Fitting a minibinder to a MobA-like NTP transferase

The surface this binder covers is a patch of strands and loops, where hydrophobic side chains lie among charged ones, most of them acidic. It belongs to a MobA-like NTP transferase domain-containing protein from Bacillales. The binder is a helical miniprotein of 65 residues. Nothing here is measured in a lab: every structure and every outcome is a computed prediction.

The target sequence, which may be one domain of the protein: MRLVILVAGVGSRLRPLTDDRPKCLVEIGGQTILDRFLQQAVETNAFQEVVLITGYRQPQIEAAVNEWQKTHDLPVRLAHNERYDETNNGYSLLCAKDYLLDGFVLTDGDLLLEDGILRRVAGSAESHLAVDMQMKLDEEAMKFVLDENGYVTELSKEISVERGLGESIGLCKINAEDAPGVIGHLAKLVEQGEENEYYERAFQELIRESWKLKVVDVGDLRWVEVDDNNDMARAEQIFG

The starting binder: SELARKMAVIYVRESRRLAEEVGLTGEDRRHIEEMARKLRNGEGFSAEELSRLIRIFEELLDRKQ

Folding the sequences together gives this model.
Amino acid sequence: MRLVILVAGVGSRLRPLTDDRPKCLVEIGGQTILDRFLQQAVETNAFQEVVLITGYRQPQIEAAVNEWQKTHDLPVRLAHNERYDETNNGYSLLCAKDYLLDGFVLTDGDLLLEDGILRRVAGSAESHLAVDMQMKLDEEAMKFVLDENGYVTELSKEISVERGLGESIGLCKINAEDAPGVIGHLAKLVEQGEENEYYERAFQELIRESWKLKVVDVGDLRWVEVDDNNDMARAEQIFG
Amino acid sequence: SELARKMAVIYVRESRRLAEEVGLTGEDRRHIEEMARKLRNGEGFSAEELSRLIRIFEELLDRKQ
């Protein structure tokens, strides 16, 4: 299976840090977010290849990968979204469609993960979302609801804080059996002109079709989504 | 399962809070308290018992708003 990292975004809420670099090349504790992911990918030892879905400042990411590759055997491939400033991460994921069919772990490129989270997610045979069932939800969270058998029945930001069981953290595993369905729904969204959708829209359609999607709780470990300068401060405190 | 227990803990806590706010009594209130007792004592519960707890929670939330 492959590790797929979404690194196309501009990171406008981290300006001026992102005026001259993509978010994944911002440093936390003297290490870039990208380098931390690549180190964890090597240590997990479960991936045949890492795929970076690039956009904003792709040449800088390519240069960083070329330097990293000089001392590491794990292949890193770029899949570029030329329309990164007009589209969202659902479209970006579809740009990597040729690399998804053997199964994949997908991560948002702005996450900092405690060691062990990536291994826990990669170690399950079934398709699942990594979730946090312990932190207090806010309105902006990608929330989820489960049935009594532990299958996801709802996944959205629109679920109320009171109804949500926790947050989907932007990390998941899609096994090879389920990958064609995900690709198919992403392609359908694009064909319909829905190019500004999160990739979770494809998951929502599959859930409506009775997709048996599970969750793995990682709320016992630390993670940070770095979206703005408050998140940067929290990331430095935890991971610095 | 560990996931089912995490779900039950959340739903018992939230259902108790909502039940107090609306003055819930009867069989639904007794089911909430029975689930709470099972969780405190480390006892198991069925998927049907969890499904009923989820339904009670959803109904309480709808009555609130």

On the binder's first helix, Leu3, Met7, Ile10 and Tyr11 cover a hydrophobic patch formed by target Met133, Leu146, Leu165 and Val215, while Lys6 pairs with target Asp217. The third helix lies along the target loops carrying Glu148, Glu162 and Arg163. Each step makes one or two substitutions in the best design so far, the current lead, and is judged against it.

Binder Ala47, on the third helix, only brushes target Glu148 and Asn149. How does Ala47→Lys compare with the starting design? It probably binds about as well. The lysine rests against Asn149 and hydrogen bonds to it, but the cost of pinning down a flexible side chain may cancel the gain. Alanine stays.

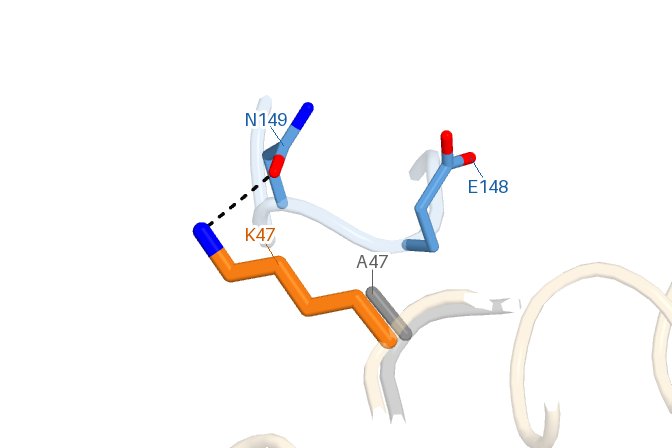
Ala47→Lys beside target Glu148 and Asn149, with the old side chain in gray, the new one in orange and target residues in blue. Throughout, dashed lines are the polar contacts of just the one model drawn; the discussion ignores those that don't recur across predictions.

On the same helix, Ser51 sits against target Glu148, and Glu58 forms a salt bridge with target Arg163. Suppose Ser51→Asn and Glu58→Gln are introduced: what happens to binding? It would probably weaken sharply. The variant has no reliable placement on the target, so there are no new contacts to interpret, and neither substitution can be blamed alone.

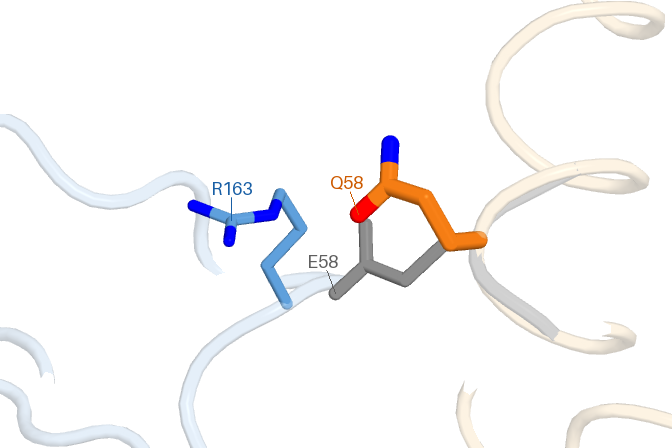
Glu58→Gln near target Arg163, with the variant laid onto the earlier design's pose.

Do Ser51→Asp and Glu58→Gln, which alter those same contacts with Glu148 and Arg163, damage binding? They do, severely, in the prediction, and again the pose is uncertain. Aspartate would put a negative charge beside target Glu148, which may repel it, though the Gln58 shared with the previous variant is also a suspect.

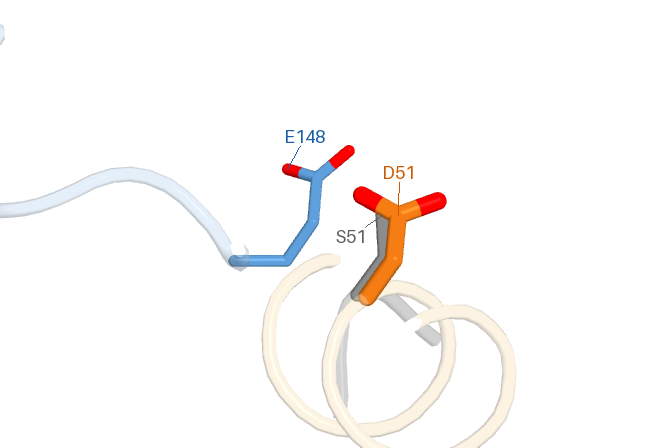
Ser51→Asp next to target Glu148.

Binder Val9, on the first helix, and Gly26, on the second, have no lasting contact with the target. Do Val9→Ser and Gly26→Asp make a weaker binder? No, a stronger one is predicted. Neither new residue engages the target, so contacts do not explain the gain, though replacing a flexible glycine might steady the second helix. Both substitutions enter the current lead.

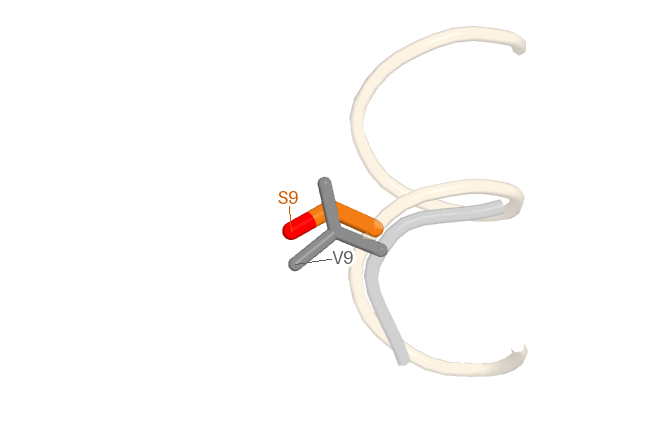
Val9→Ser, with no target residue close enough to be drawn.

Binder Leu50 and Ser51 both lean on target Glu148. Is it true that Leu50→Phe with Ser51→Thr would favor binding? No, the pair is expected to disfavor it strongly. Phe50 keeps the contact, but Thr51 only grazes Glu148 and binder Ala47 loses touch with it. Elsewhere, binder Ile10 reaches target Met133 and binder Lys64 forms a salt bridge with target Glu162, without making up the loss. Threonine branches next to the backbone and may sit poorly in this helix, but this step cannot separate the two changes.

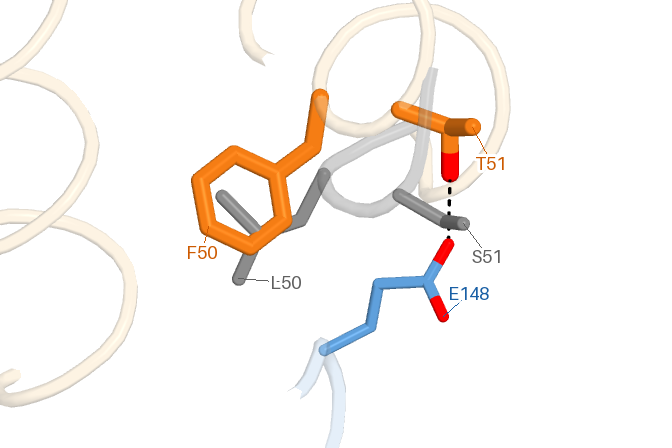
Leu50→Phe and Ser51→Thr beside target Glu148.

Which way does binding move when those same neighbors of Glu148 undergo Leu50→Asp and Ser51→Val? Steeply downward, by prediction, with no dependable pose. An acid in place of leucine may repel the target glutamate, and valine has the same early branching as threonine.

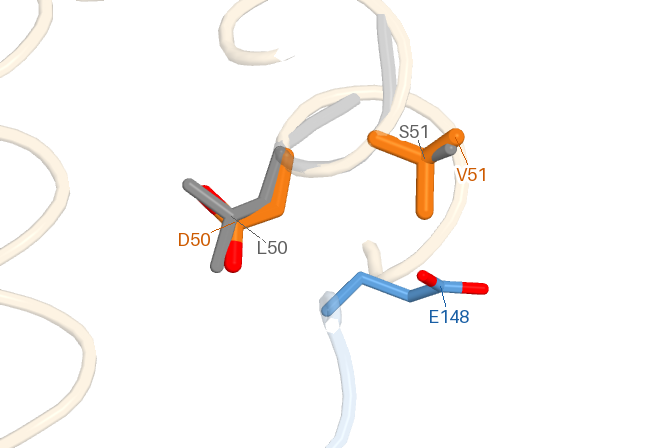
Leu50→Asp and Ser51→Val near target Glu148, overlaid on the earlier design's pose.

Farther along the third helix, Ile54 touches target Glu148, and Leu61 lies against target Glu162 and Arg163. How does a variant with Ile54→Thr and Leu61→Phe compare with the current lead? It probably falls far short. Phe61 keeps both of leucine's partners, while Thr54 has no stable contact. Losing isoleucine's hydrophobic surface is a plausible cause, although the bulkier ring could contribute.

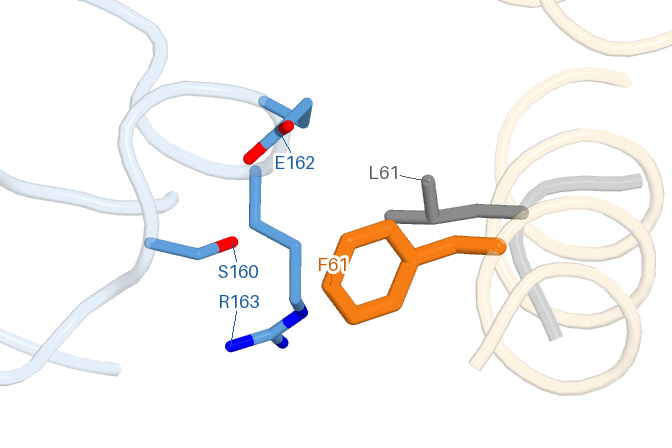
Leu61→Phe with target Ser160, Glu162 and Arg163.

Binder Lys6 holds a salt bridge to target Asp217, and Leu61 still rests on Glu162 and Arg163. What would happen with Lys6→Glu and Leu61→Met? Binding would probably become much weaker, and no trustworthy pose emerges. Turning an attractive charge pair into a repulsive one seems the likelier cause, but the methionine is not tested alone.

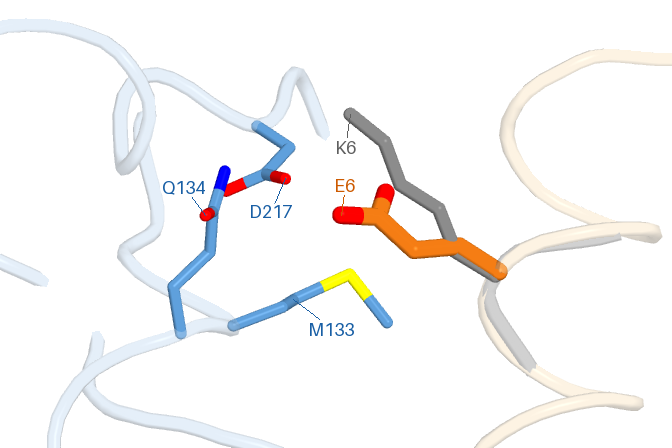
Lys6→Glu near target Met133, Gln134 and Asp217, overlaid on the earlier design's pose.

Binder Leu50 contacts target Glu148, while Phe57, also on the third helix, just reaches target Glu162. Do Leu50→Ala and Phe57→Leu harm binding? They do: predicted binding suffers badly, and the binder cannot be placed with confidence. Both substitutions remove hydrophobic bulk, which may support the binder's own fold as well as the interface.

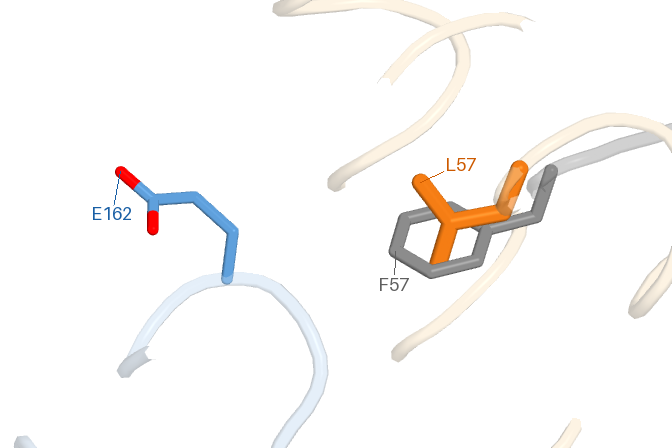
Phe57→Leu beside target Glu162.

Binder Glu14, on the first helix, has no steady partner on the target, and Leu50 lies against Glu148. Do Glu14→Lys and Leu50→Phe weaken the binder? No, they are predicted to strengthen it, and both join the current lead. Lys14 settles against target Glu162 and hydrogen bonds to the backbone of Val161, Glu162 and Gly164. Its amino group can donate to backbone carbonyls, as a charged glutamate cannot, which offers a likely reason for the gain, though Phe50 may share the credit.

Phe50 stays on Glu148, binder Ser51 switches from packing against that residue to hydrogen bonding with it, and Ala47 lets go. The Ile10 contact with target Met133 and the Lys64 bridge to target Glu162 reappear. Since phenylalanine is accommodated here, threonine looks more responsible for the earlier loss with Phe50 and Thr51.

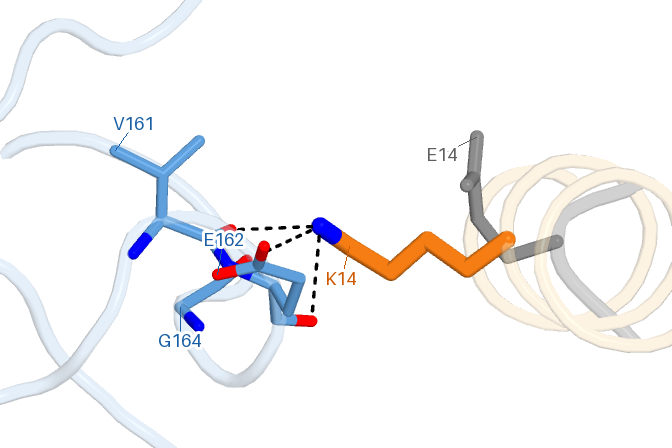
Glu14→Lys with target Val161, Glu162 and Gly164.

Binder Lys14 now holds that loop's backbone, while Ser9 has no regular target contact. Is it true that Ser9→Glu with Lys14→Arg would favor binding? No, the pair is computed to disfavor it. Arg14 still bonds to the backbone of Glu162 and Gly164 but loses the Val161 bond and the packing against Glu162. Its broad, flat tip may fit the loop less well. Glu9 finds no partner, though it could act indirectly.

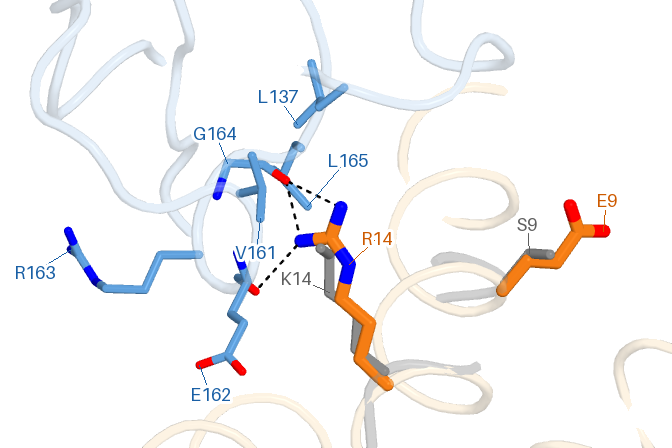
Lys14→Arg and Ser9→Glu, with target Leu137 and the stretch from Val161 to Leu165.

Binder Lys6 lies along target Met133 and pairs with Asp217. In which direction does Lys6→His move binding? Downward, according to the prediction. Histidine hydrogen bonds to the Met133 backbone and touches Met133 and Gln134, but the salt bridge is gone. This lone substitution suggests that a short, mostly neutral ring cannot replace lysine's reach and charge.

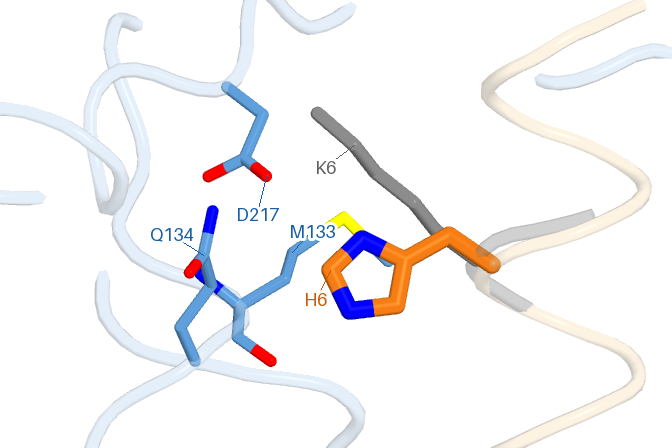
Lys6→His among target Met133, Gln134 and Asp217.

Binder Leu3 nestles among target Met133, Leu146 and Val215, and Phe57 skims target Glu162 and Arg163. How do Leu3→Phe and Phe57→Gly fare against the current lead? Probably far worse, with no well-defined pose. The ring may crowd a site that suits leucine, and glycine may loosen the third helix. Either could be enough.

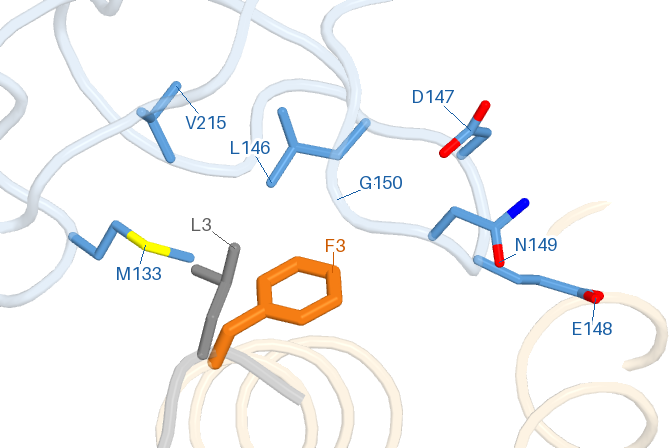
Leu3→Phe with target Met133, Val215 and the stretch from Leu146 to Gly150.

Suppose Phe57→Gln alone replaces that light contact with Glu162 and Arg163: what follows? Binding would probably weaken. Gln57 makes only a glancing contact with Glu162. So little changes at the interface that the ring's value may lie in supporting the binder's own structure.

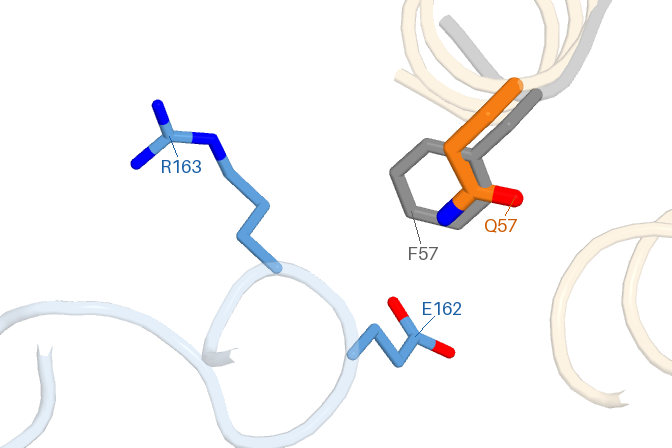
Phe57→Gln near target Glu162 and Arg163.

Binder Ser51 hydrogen bonds to target Glu148, and Lys64, near the end of the third helix, bridges to target Glu162. Do Ser51→Lys and Lys64→Tyr damage binding? They don't: predicted binding holds about steady, and the current lead stays. Lys51 lies against Glu148, while Tyr64 hardly reaches Glu162. A favorable charge near Glu148 might offset the lost bridge, or neither change may matter much.

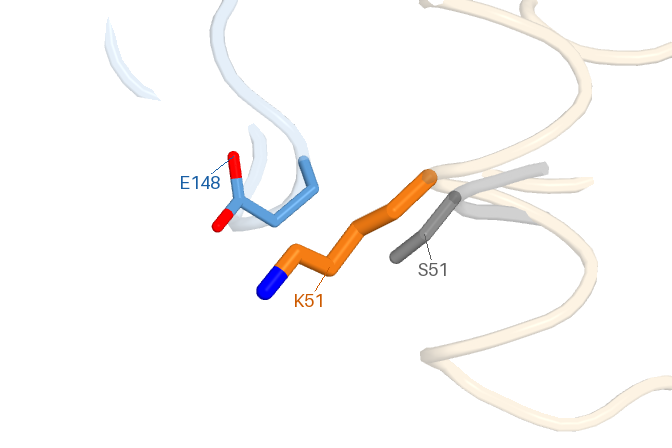
Ser51→Lys beside target Glu148.

Binder Ser1 sits in a loop at the start of the chain, with no persistent target contact. Does Ser1→Asp make a weaker binder? No, modelled binding is essentially unchanged. Aspartate does not engage the target either, which probably explains it, and serine is kept.

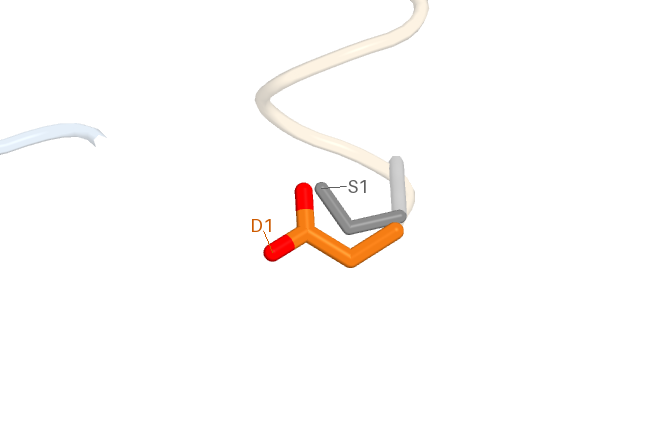
Ser1→Asp, with no target residue near enough to show.

Binder Glu58, paired with target Arg163 at the start, has no steady target contact in the current lead. Is it true that Glu58→Tyr would favor binding? Yes, by prediction, and it is carried forward. Tyr58 lightly touches target Val145 and Arg163. The ring may cover a little surface at the rim of the site, but such faint contacts explain the gain only in part.

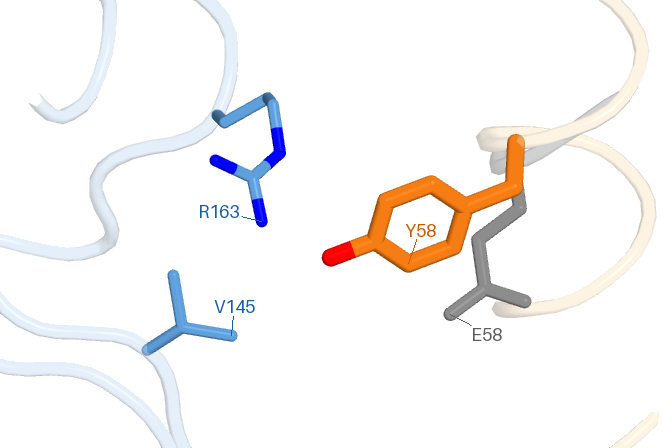
Glu58→Tyr with target Val145 and Arg163.

Binder Phe57 still grazes target Glu162 and Arg163, and Lys64 now only brushes Glu162. Where does binding go with Phe57→Leu and Lys64→Gly? Far downward, in the prediction. Neither new residue keeps a stable target contact. The loss fits a structural role for Phe57, though glycine may also fray the end of the helix.

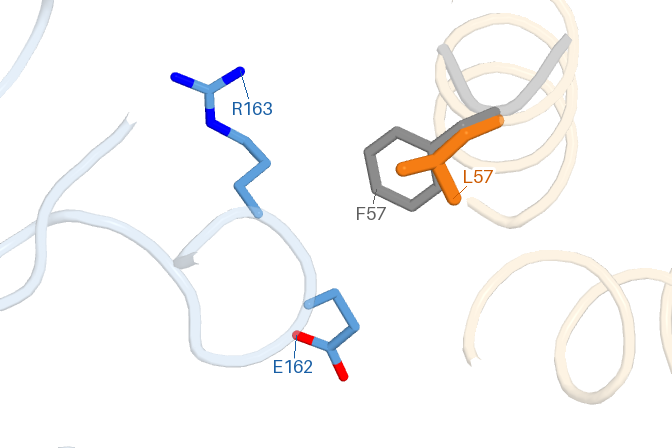
Phe57→Leu near target Glu162 and Arg163.

The best design overall carries Val9→Ser, Glu14→Lys, Gly26→Asp, Leu50→Phe and Glu58→Tyr. It is predicted to bind far better than the start, with a confidently modelled interface.

Its sequence: SELARKMASIYVRKSRRLAEEVGLTDEDRRHIEEMARKLRNGEGFSAEEFSRLIRIFYELLDRKQ

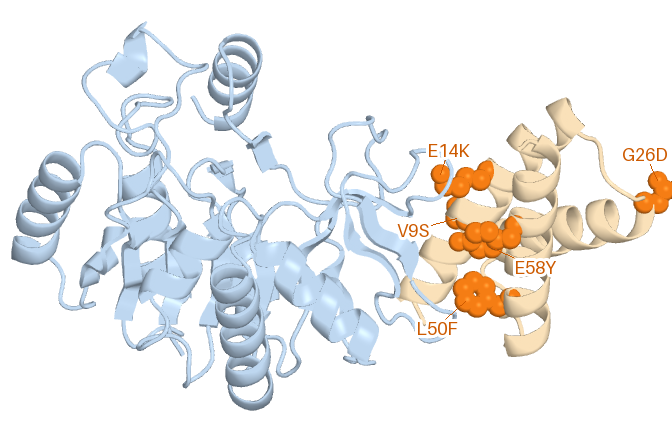
The whole final complex, with the target in pale blue, the binder in pale orange and side chains that differ from the start as orange spheres.

Against this target, the predictions favor a first helix that lays Leu3, Met7, Ile10 and Tyr11 over the hydrophobic patch of target Met133, Leu146, Leu165 and Val215, although only Leu3 of these is varied. Beside them they favor lysine at binder position 6, to pair with target Asp217, and at position 14, to bond with the backbone of target Val161, Glu162 and Gly164. Histidine at 6 does worse, as does a pair that includes arginine at 14.

On the third helix, they favor hydrophobic Phe50 and Ile54 against target Glu148, a hydrogen bond to it from Ser51, Leu61 on target Arg163 and tyrosine at position 58. Position 51 also appears to accept lysine. Phe57 is worth keeping despite its slight contact, since every variant that replaces it does worse. With the caution that the evidence comes from paired substitutions, the predictions argue against acids facing target Glu148 or Asp217, threonine or valine at position 51, and new glycines or smaller hydrophobic side chains along the third helix.